The target is a bacterial DUF3303 domain-containing protein, possibly a single domain of a longer chain. The site in question is a largely helical surface, edged by loops, that mixes aromatic, polar and charged side chains. The binder is a nanobody of 112 residues.

Target sequence: MQFMLTWTLHPETFEEALQYFSQLTPEDDREQLGESVTLVGRWNDLVSRTGVAILESDDVSAVNDFCLKWTNVCDMKITPVMNDEKVRALGKSRS

Starting nanobody: EVQLVESGGGLVQAGGSLRLSCVASGINVENEILAWYRQPPGNERDWVATISKVLIFEADSVKGRFTVSRDNAKNTLYLQMNSLEPEDTATYYCWDKTNKIWGQGTLVTVSS

Residues are numbered sequentially along each chain, not by an antibody scheme. Every verdict on binding comes from a calculation on the interface, and the structures too are predicted, not measured.

At the start, the nanobody's CDR2 residues L55 and F57 lie against the target's Y20 and W70, and its CDR1 residue I33 meets Y20 and Q23. Each step edits the nanobody and is compared with the reference, the best design so far.

## Step 1: V54Y/K97L

What does V54Y/K97L do, with one edit in CDR2 and one in CDR3?

Prediction: Computed binding goes down sharply, and the reference stays. V54 had rested on the target's E16 and V73, with a backbone hydrogen bond to N72. K97 had formed a salt bridge with target D28 and a hydrogen bond to the backbone of Q23. The variant has no reliable pose, and either the added bulk or the lost charge could be responsible.

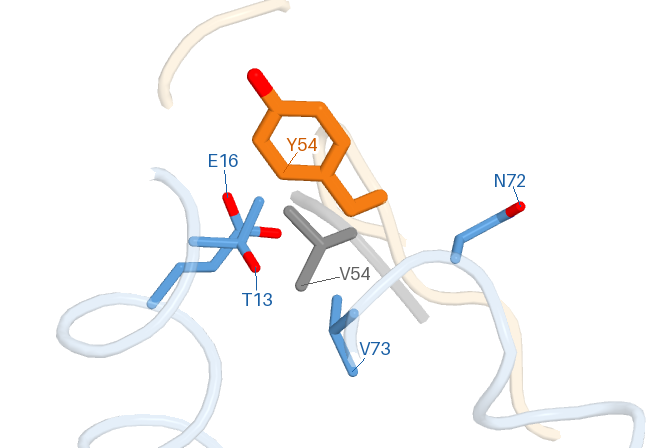
V54Y near target T13, E16, N72 and V73, with the old side chain in gray, the new one in orange and the target's residues in blue. These views use one predicted model apiece and draw its polar contacts as dashes; the text follows the consensus of the predictions, so the two can differ.

## Step 2: K97F

How does K97F fare on its own?

Prediction: The variant is predicted to bind more weakly and is dropped. Phenylalanine cannot make the lysine's polar bonds, and its rigid ring may fit poorly beside target Q23 and L24. The modelled pose is too uncertain to tell.

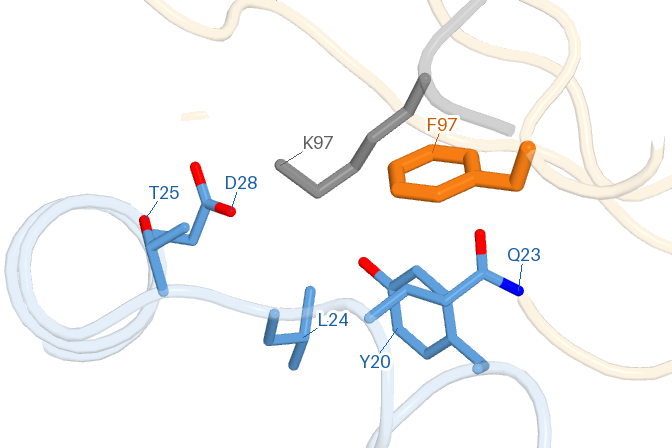
K97F beside target Q23, L24 and D28.

## Step 3: N99G

Does N99G, which removes a CDR3 side chain, matter?

Prediction: Computed binding is essentially unchanged, so N99 remains. Neither asparagine nor glycine keeps steady contact with the target here.

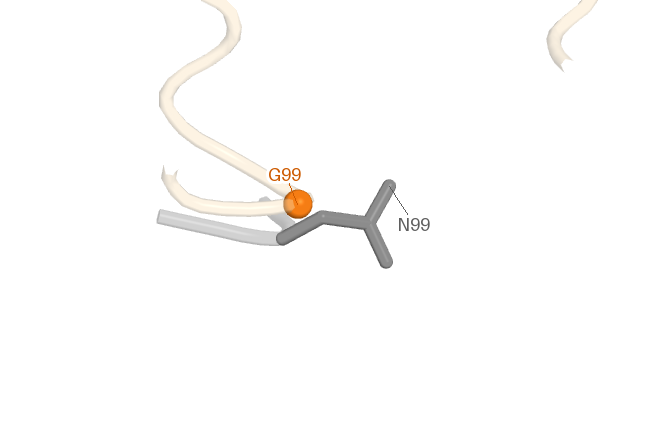
N99G, with no target residue near enough to be drawn.

## Step 4: V54L/N99S

What comes of V54L/N99S?

Prediction: The pair performs about like the reference in silico and is not kept. L54 preserves valine's contacts with target E16, V73 and N72, and also reaches T13, while S99 stays clear of the interface. An extra contact need not bring a gain.

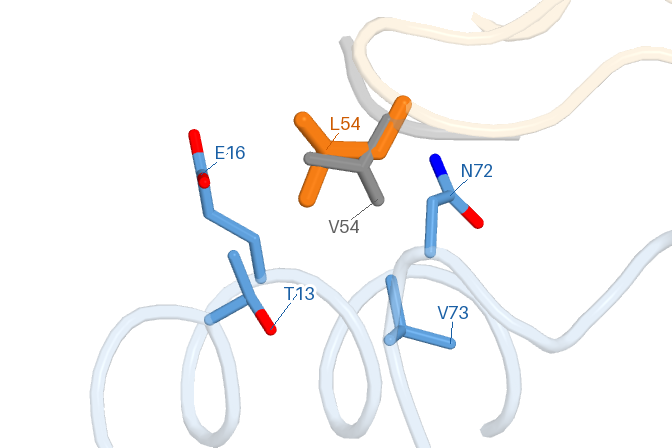
V54L among target T13, E16, N72 and V73.

## Step 5: S52Y/I56T

What happens when CDR2 takes S52Y/I56T?

Prediction: Predicted binding is stronger, and this becomes the reference. Serine met only the target's Y20, whereas Y52 lies against Q19 and Y20 and hydrogen-bonds to Q23. I56 only grazed target K69, and T56 makes a backbone hydrogen bond to N72.

The pose shifts too. The nanobody's L55 gains target T13, E16 and A17, while its W47 leaves E31 and Q32 and its V54 loses the bond to N72. The tyrosine's broader coverage of the helix plausibly helps, but this step cannot separate the two edits.

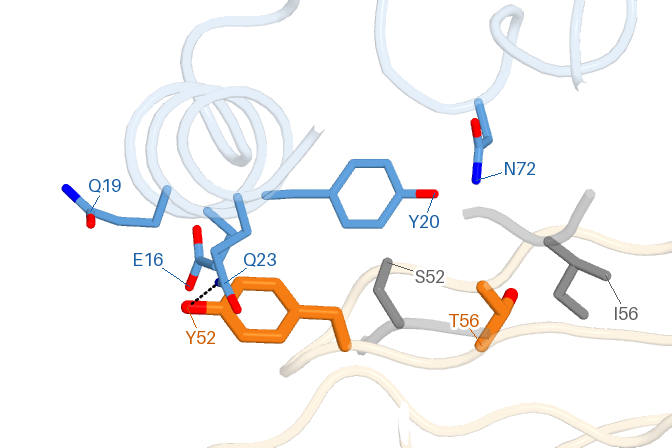
S52Y/I56T with target E16, Q19, Y20, Q23 and N72.

## Step 6: F57K

What is the effect of F57K in CDR2?

Prediction: The variant is expected to be a much weaker binder and is discarded. F57 had packed against the target's aromatic Y20 and W70, and with lysine no dependable pose emerges. A positive charge probably suits this surface badly, especially with target K69 nearby.

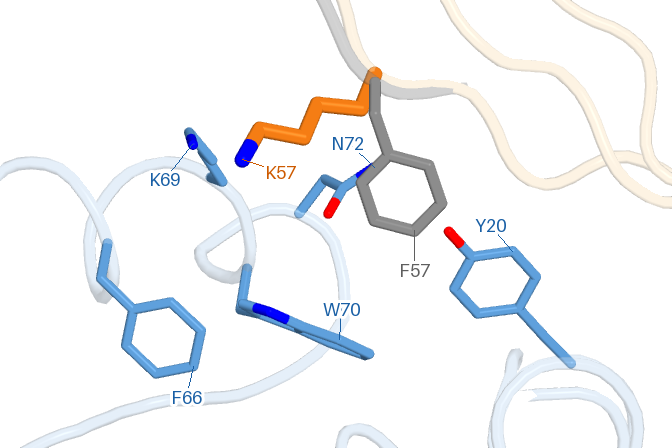
F57K laid onto the earlier design's pose, near target Y20, K69 and W70.

## Step 7: T50F

CDR2 residue T50 only brushes the target's Y20, so what does T50F do?

Prediction: It underperforms badly in silico, and the reference holds. No pose can be trusted, but a rigid, nonpolar ring seems a poor match for the neighboring target residues D28, E31 and Q32.

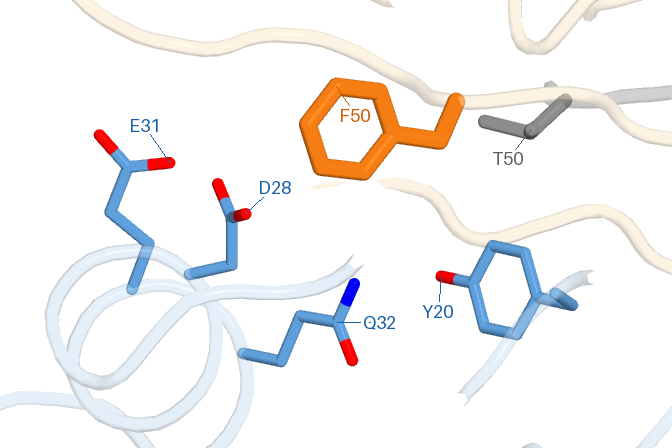
T50F near target Y20, D28, E31 and Q32.

## Step 8: Y52L

How does the interface respond to Y52L?

Prediction: Computed binding falls steeply, so tyrosine stays. Leucine lacks both the ring that covered target Q19 and Y20 and the hydroxyl suited to bonding with Q23. The variant finds no settled pose, which suggests that this reference leans heavily on Y52.

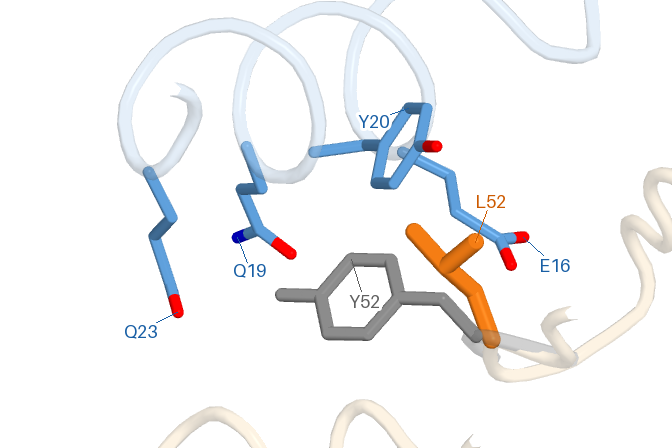
Y52L beside target E16, Q19, Y20 and Q23.

## Step 9: T50R

What about T50R, which puts a long, charged side chain in place of threonine?

Prediction: The design is predicted to bind more tightly and becomes the reference. Where threonine hardly reached the target, R50 forms salt bridges with D28 and E31, hydrogen-bonds to Y20 and Q32, and packs along Y20 and D28. Arginine likely supplies the charge and hydrogen-bond donors that this acidic patch needs and phenylalanine lacked.

The pose moves again. In the nanobody's framework, Y37 now hydrogen-bonds to target E31, and W47 returns to E31 and Q32. In CDR2, Y52 gives up its bond to target Q23, V54 leaves E16 and L55 leaves T13.

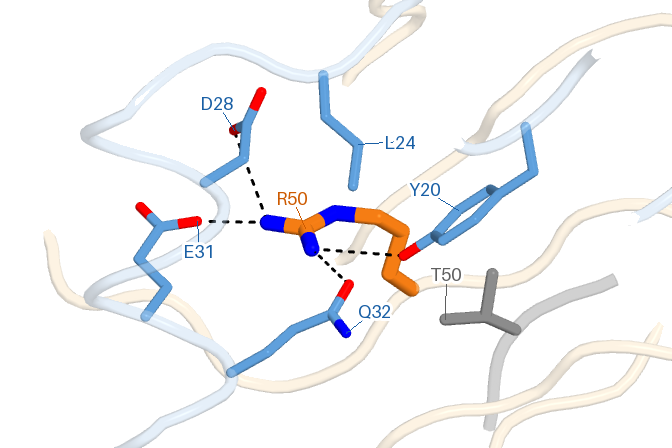
T50R with target Y20, D28, E31 and Q32.

## Step 10: Y52W/L55K/K97R

What follows from Y52W/L55K/K97R?

Prediction: Predicted binding is far weaker, and none of the edits is kept. Y52 had covered target E16, Q19 and Y20, L55 had nestled against Y20, W70 and V73, and K97 had paired with D28. A charge in leucine's hydrophobic seat is a plausible culprit, but with three edits and no credible pose, the cause stays open.

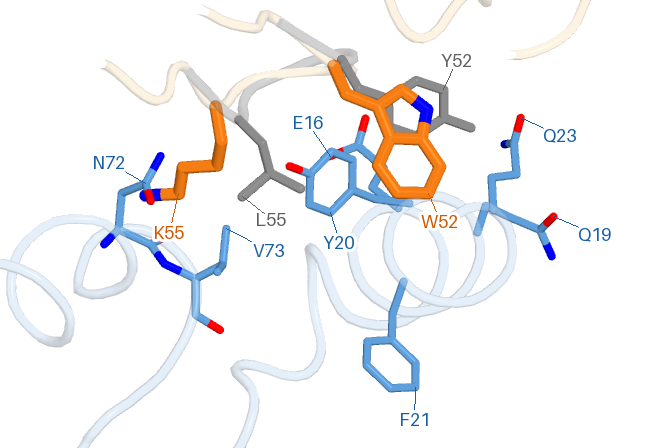
L55K and Y52W laid onto the earlier design's pose, near target E16, Q19, Y20 and V73.

## Step 11: L55K/F57L/K97N

And what of L55K/F57L/K97N?

Prediction: Computed binding drops a long way, leaving the reference in place. Again the pose is unresolved. The edits remove both L55 and F57 from the target's Y20 and W70, along with the charge facing D28. L55K is shared with the previous step, which is suggestive, though neither step isolates it.

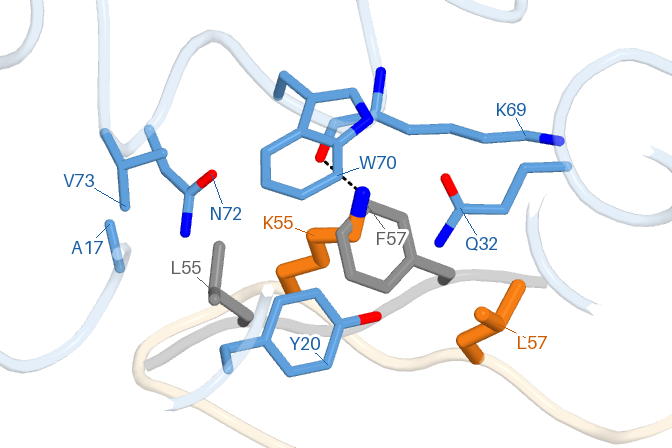
L55K and F57L near target Y20, K69, W70 and V73.

## Step 12: E32Q/T56I/K97L

Where does E32Q/T56I/K97L lead, with an edit in each CDR?

Prediction: It outperforms the reference in silico and takes its place. L97 gives up lysine's salt bridge to target D28 and packs against Q23 as well as L24. The nanobody's T98 gains contact with Q23, while R50 stops packing on D28 but keeps its salt bridge. The nanobody's position 32 has no steady target contact before or after, and position 56 just skims K69 either way.

With R50 serving D28, lysine may have become dispensable. That could explain the contrast with step 1, although V54Y complicates the comparison, and no single edit here can claim the gain.

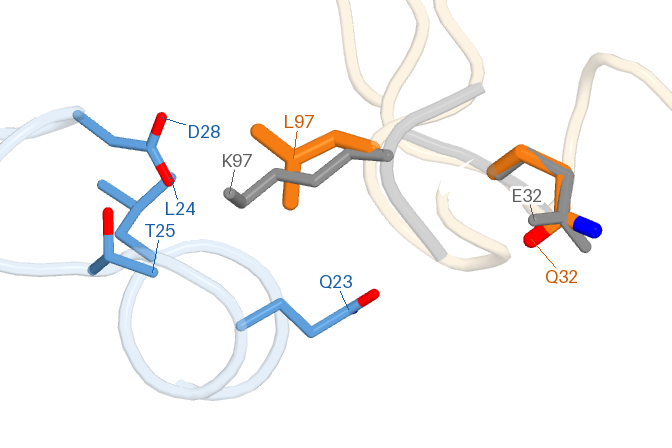
K97L and E32Q, with target Q23, L24, T25 and D28.

## Step 13: Y52L/E58D

What does Y52L do in this reference, paired with E58D in CDR2?

Prediction: Computed binding holds about level, and the reference is retained. L52 covers target E16, Q19 and Y20 as tyrosine did, and D58 keeps the backbone hydrogen bond to K69. New backbone hydrogen bonds link the nanobody's N31 to target Q19, and its K53 and V54 to E16.

Leucine was costly in step 8. Perhaps R50 now steadies the interface enough to tolerate it, though E58D or the other intervening edits may contribute.

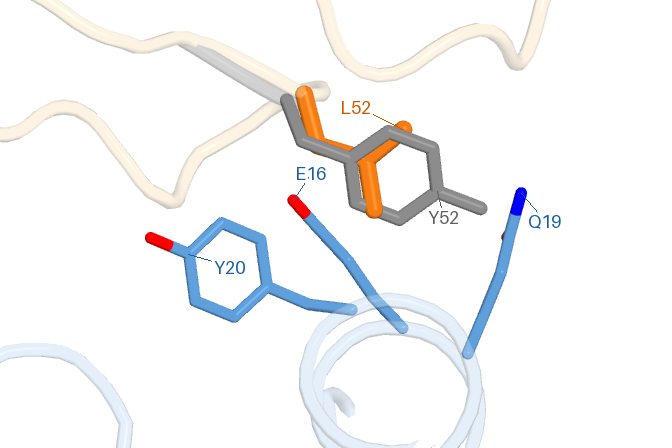
Y52L against target E16, Q19 and Y20.

## Step 14: F57Y

F57Y adds only a hydroxyl, so what changes?

Prediction: The variant is expected to be a weaker binder, and phenylalanine stays. Y57 still touches target Y20, Q32, K69 and W70, but the nanobody's L55 loses W70 and its E58 loses the backbone bond to K69. The hydroxyl may nudge the loop out of a snug fit.

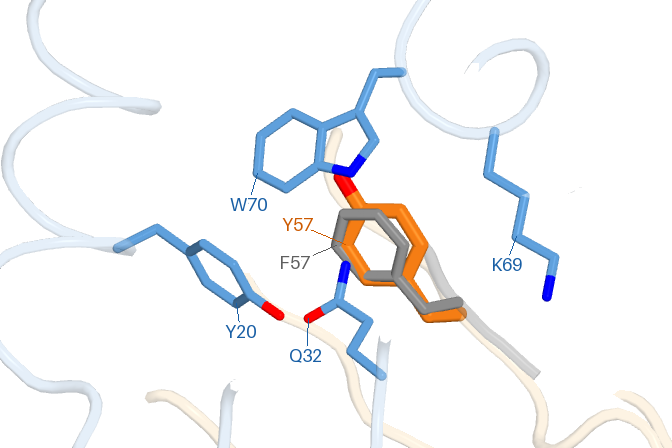
F57Y among target Y20, Q32, K69 and W70.

## Step 15: R50T/Y52S/L97H

How does R50T/Y52S/L97H compare?

Prediction: It is predicted to bind much more weakly and is set aside. T50 loses arginine's salt bridges and hydrogen bonds, and S52 retains only target Y20. H97 hydrogen-bonds to D28 in place of packing on Q23 and L24. The nanobody's V54 gains target V73, but its framework D60 loses a salt bridge to K69. The new contacts apparently cannot offset the losses.

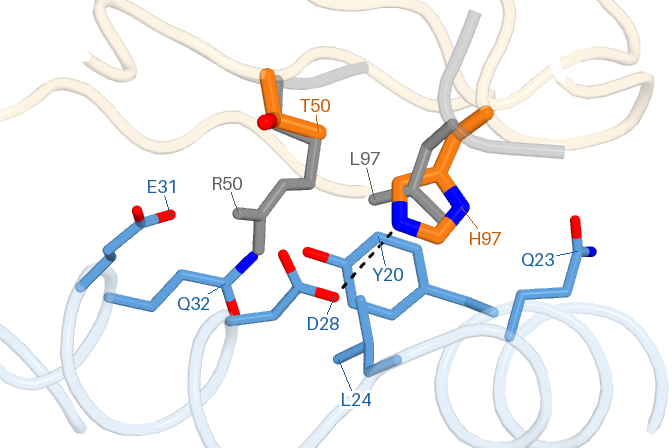
R50T and L97H with target Y20, Q23, L24, D28, E31 and Q32.

## Step 16: Y52A

What does Y52A do alone?

Prediction: Computed binding goes down markedly, and the reference stands. Alanine reaches target Y20 but not E16 or Q19, and the salt bridge from the nanobody's D60 to target K69 disappears. Taken with step 13, this suggests that position 52 needs enough bulk to span the helix face.

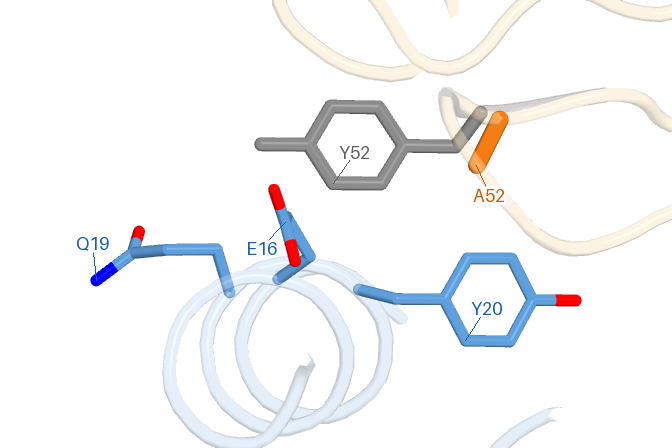
Y52A beside target E16, Q19 and Y20.

## What this target wants

The best design comes from step 12 and differs from the start by E32Q/T50R/S52Y/K97L, position 56 having returned to isoleucine. Its predicted binding is far stronger than the starting nanobody's, and its interface is modelled with confidence.

Final nanobody: EVQLVESGGGLVQAGGSLRLSCVASGINVENQILAWYRQPPGNERDWVARIYKVLIFEADSVKGRFTVSRDNAKNTLYLQMNSLEPEDTATYYCWDLTNKIWGQGTLVTVSS

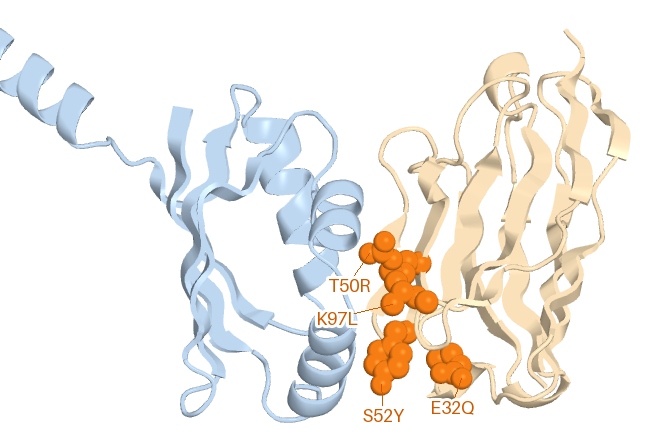
The whole final complex, with the target in pale blue, the nanobody in pale orange and the side chains that differ from the start as orange spheres.

The predictions favor a hydrophobic center with matched charges around it. CDR2 carries most of the interface, with L55 and F57 against the target's Y20 and W70. Phenylalanine is preferred at 57, where even tyrosine costs something. Position 50 favors arginine, which pairs with target D28 and E31 and hydrogen-bonds to Y20 and Q32. Position 52 favors a sizeable side chain across target E16, Q19 and Y20: tyrosine serves, while leucine keeps pace only in a later design that includes R50 and E58D.

With R50 present, leucine at 97 fits against target Q23 and L24, though its own contribution is not isolated. The nanobody's framework also takes part, with Y37 and W47 at target E31, D60 paired with K69, and K63 with D65. The nanobody's position 99 appears to matter little.

The predictions argue against lysine at 57, phenylalanine at 50 and a small residue at 52, and less directly against lysine at 55. They also favor judging each edit in its current setting, since the same substitution can fare differently once its neighbors change.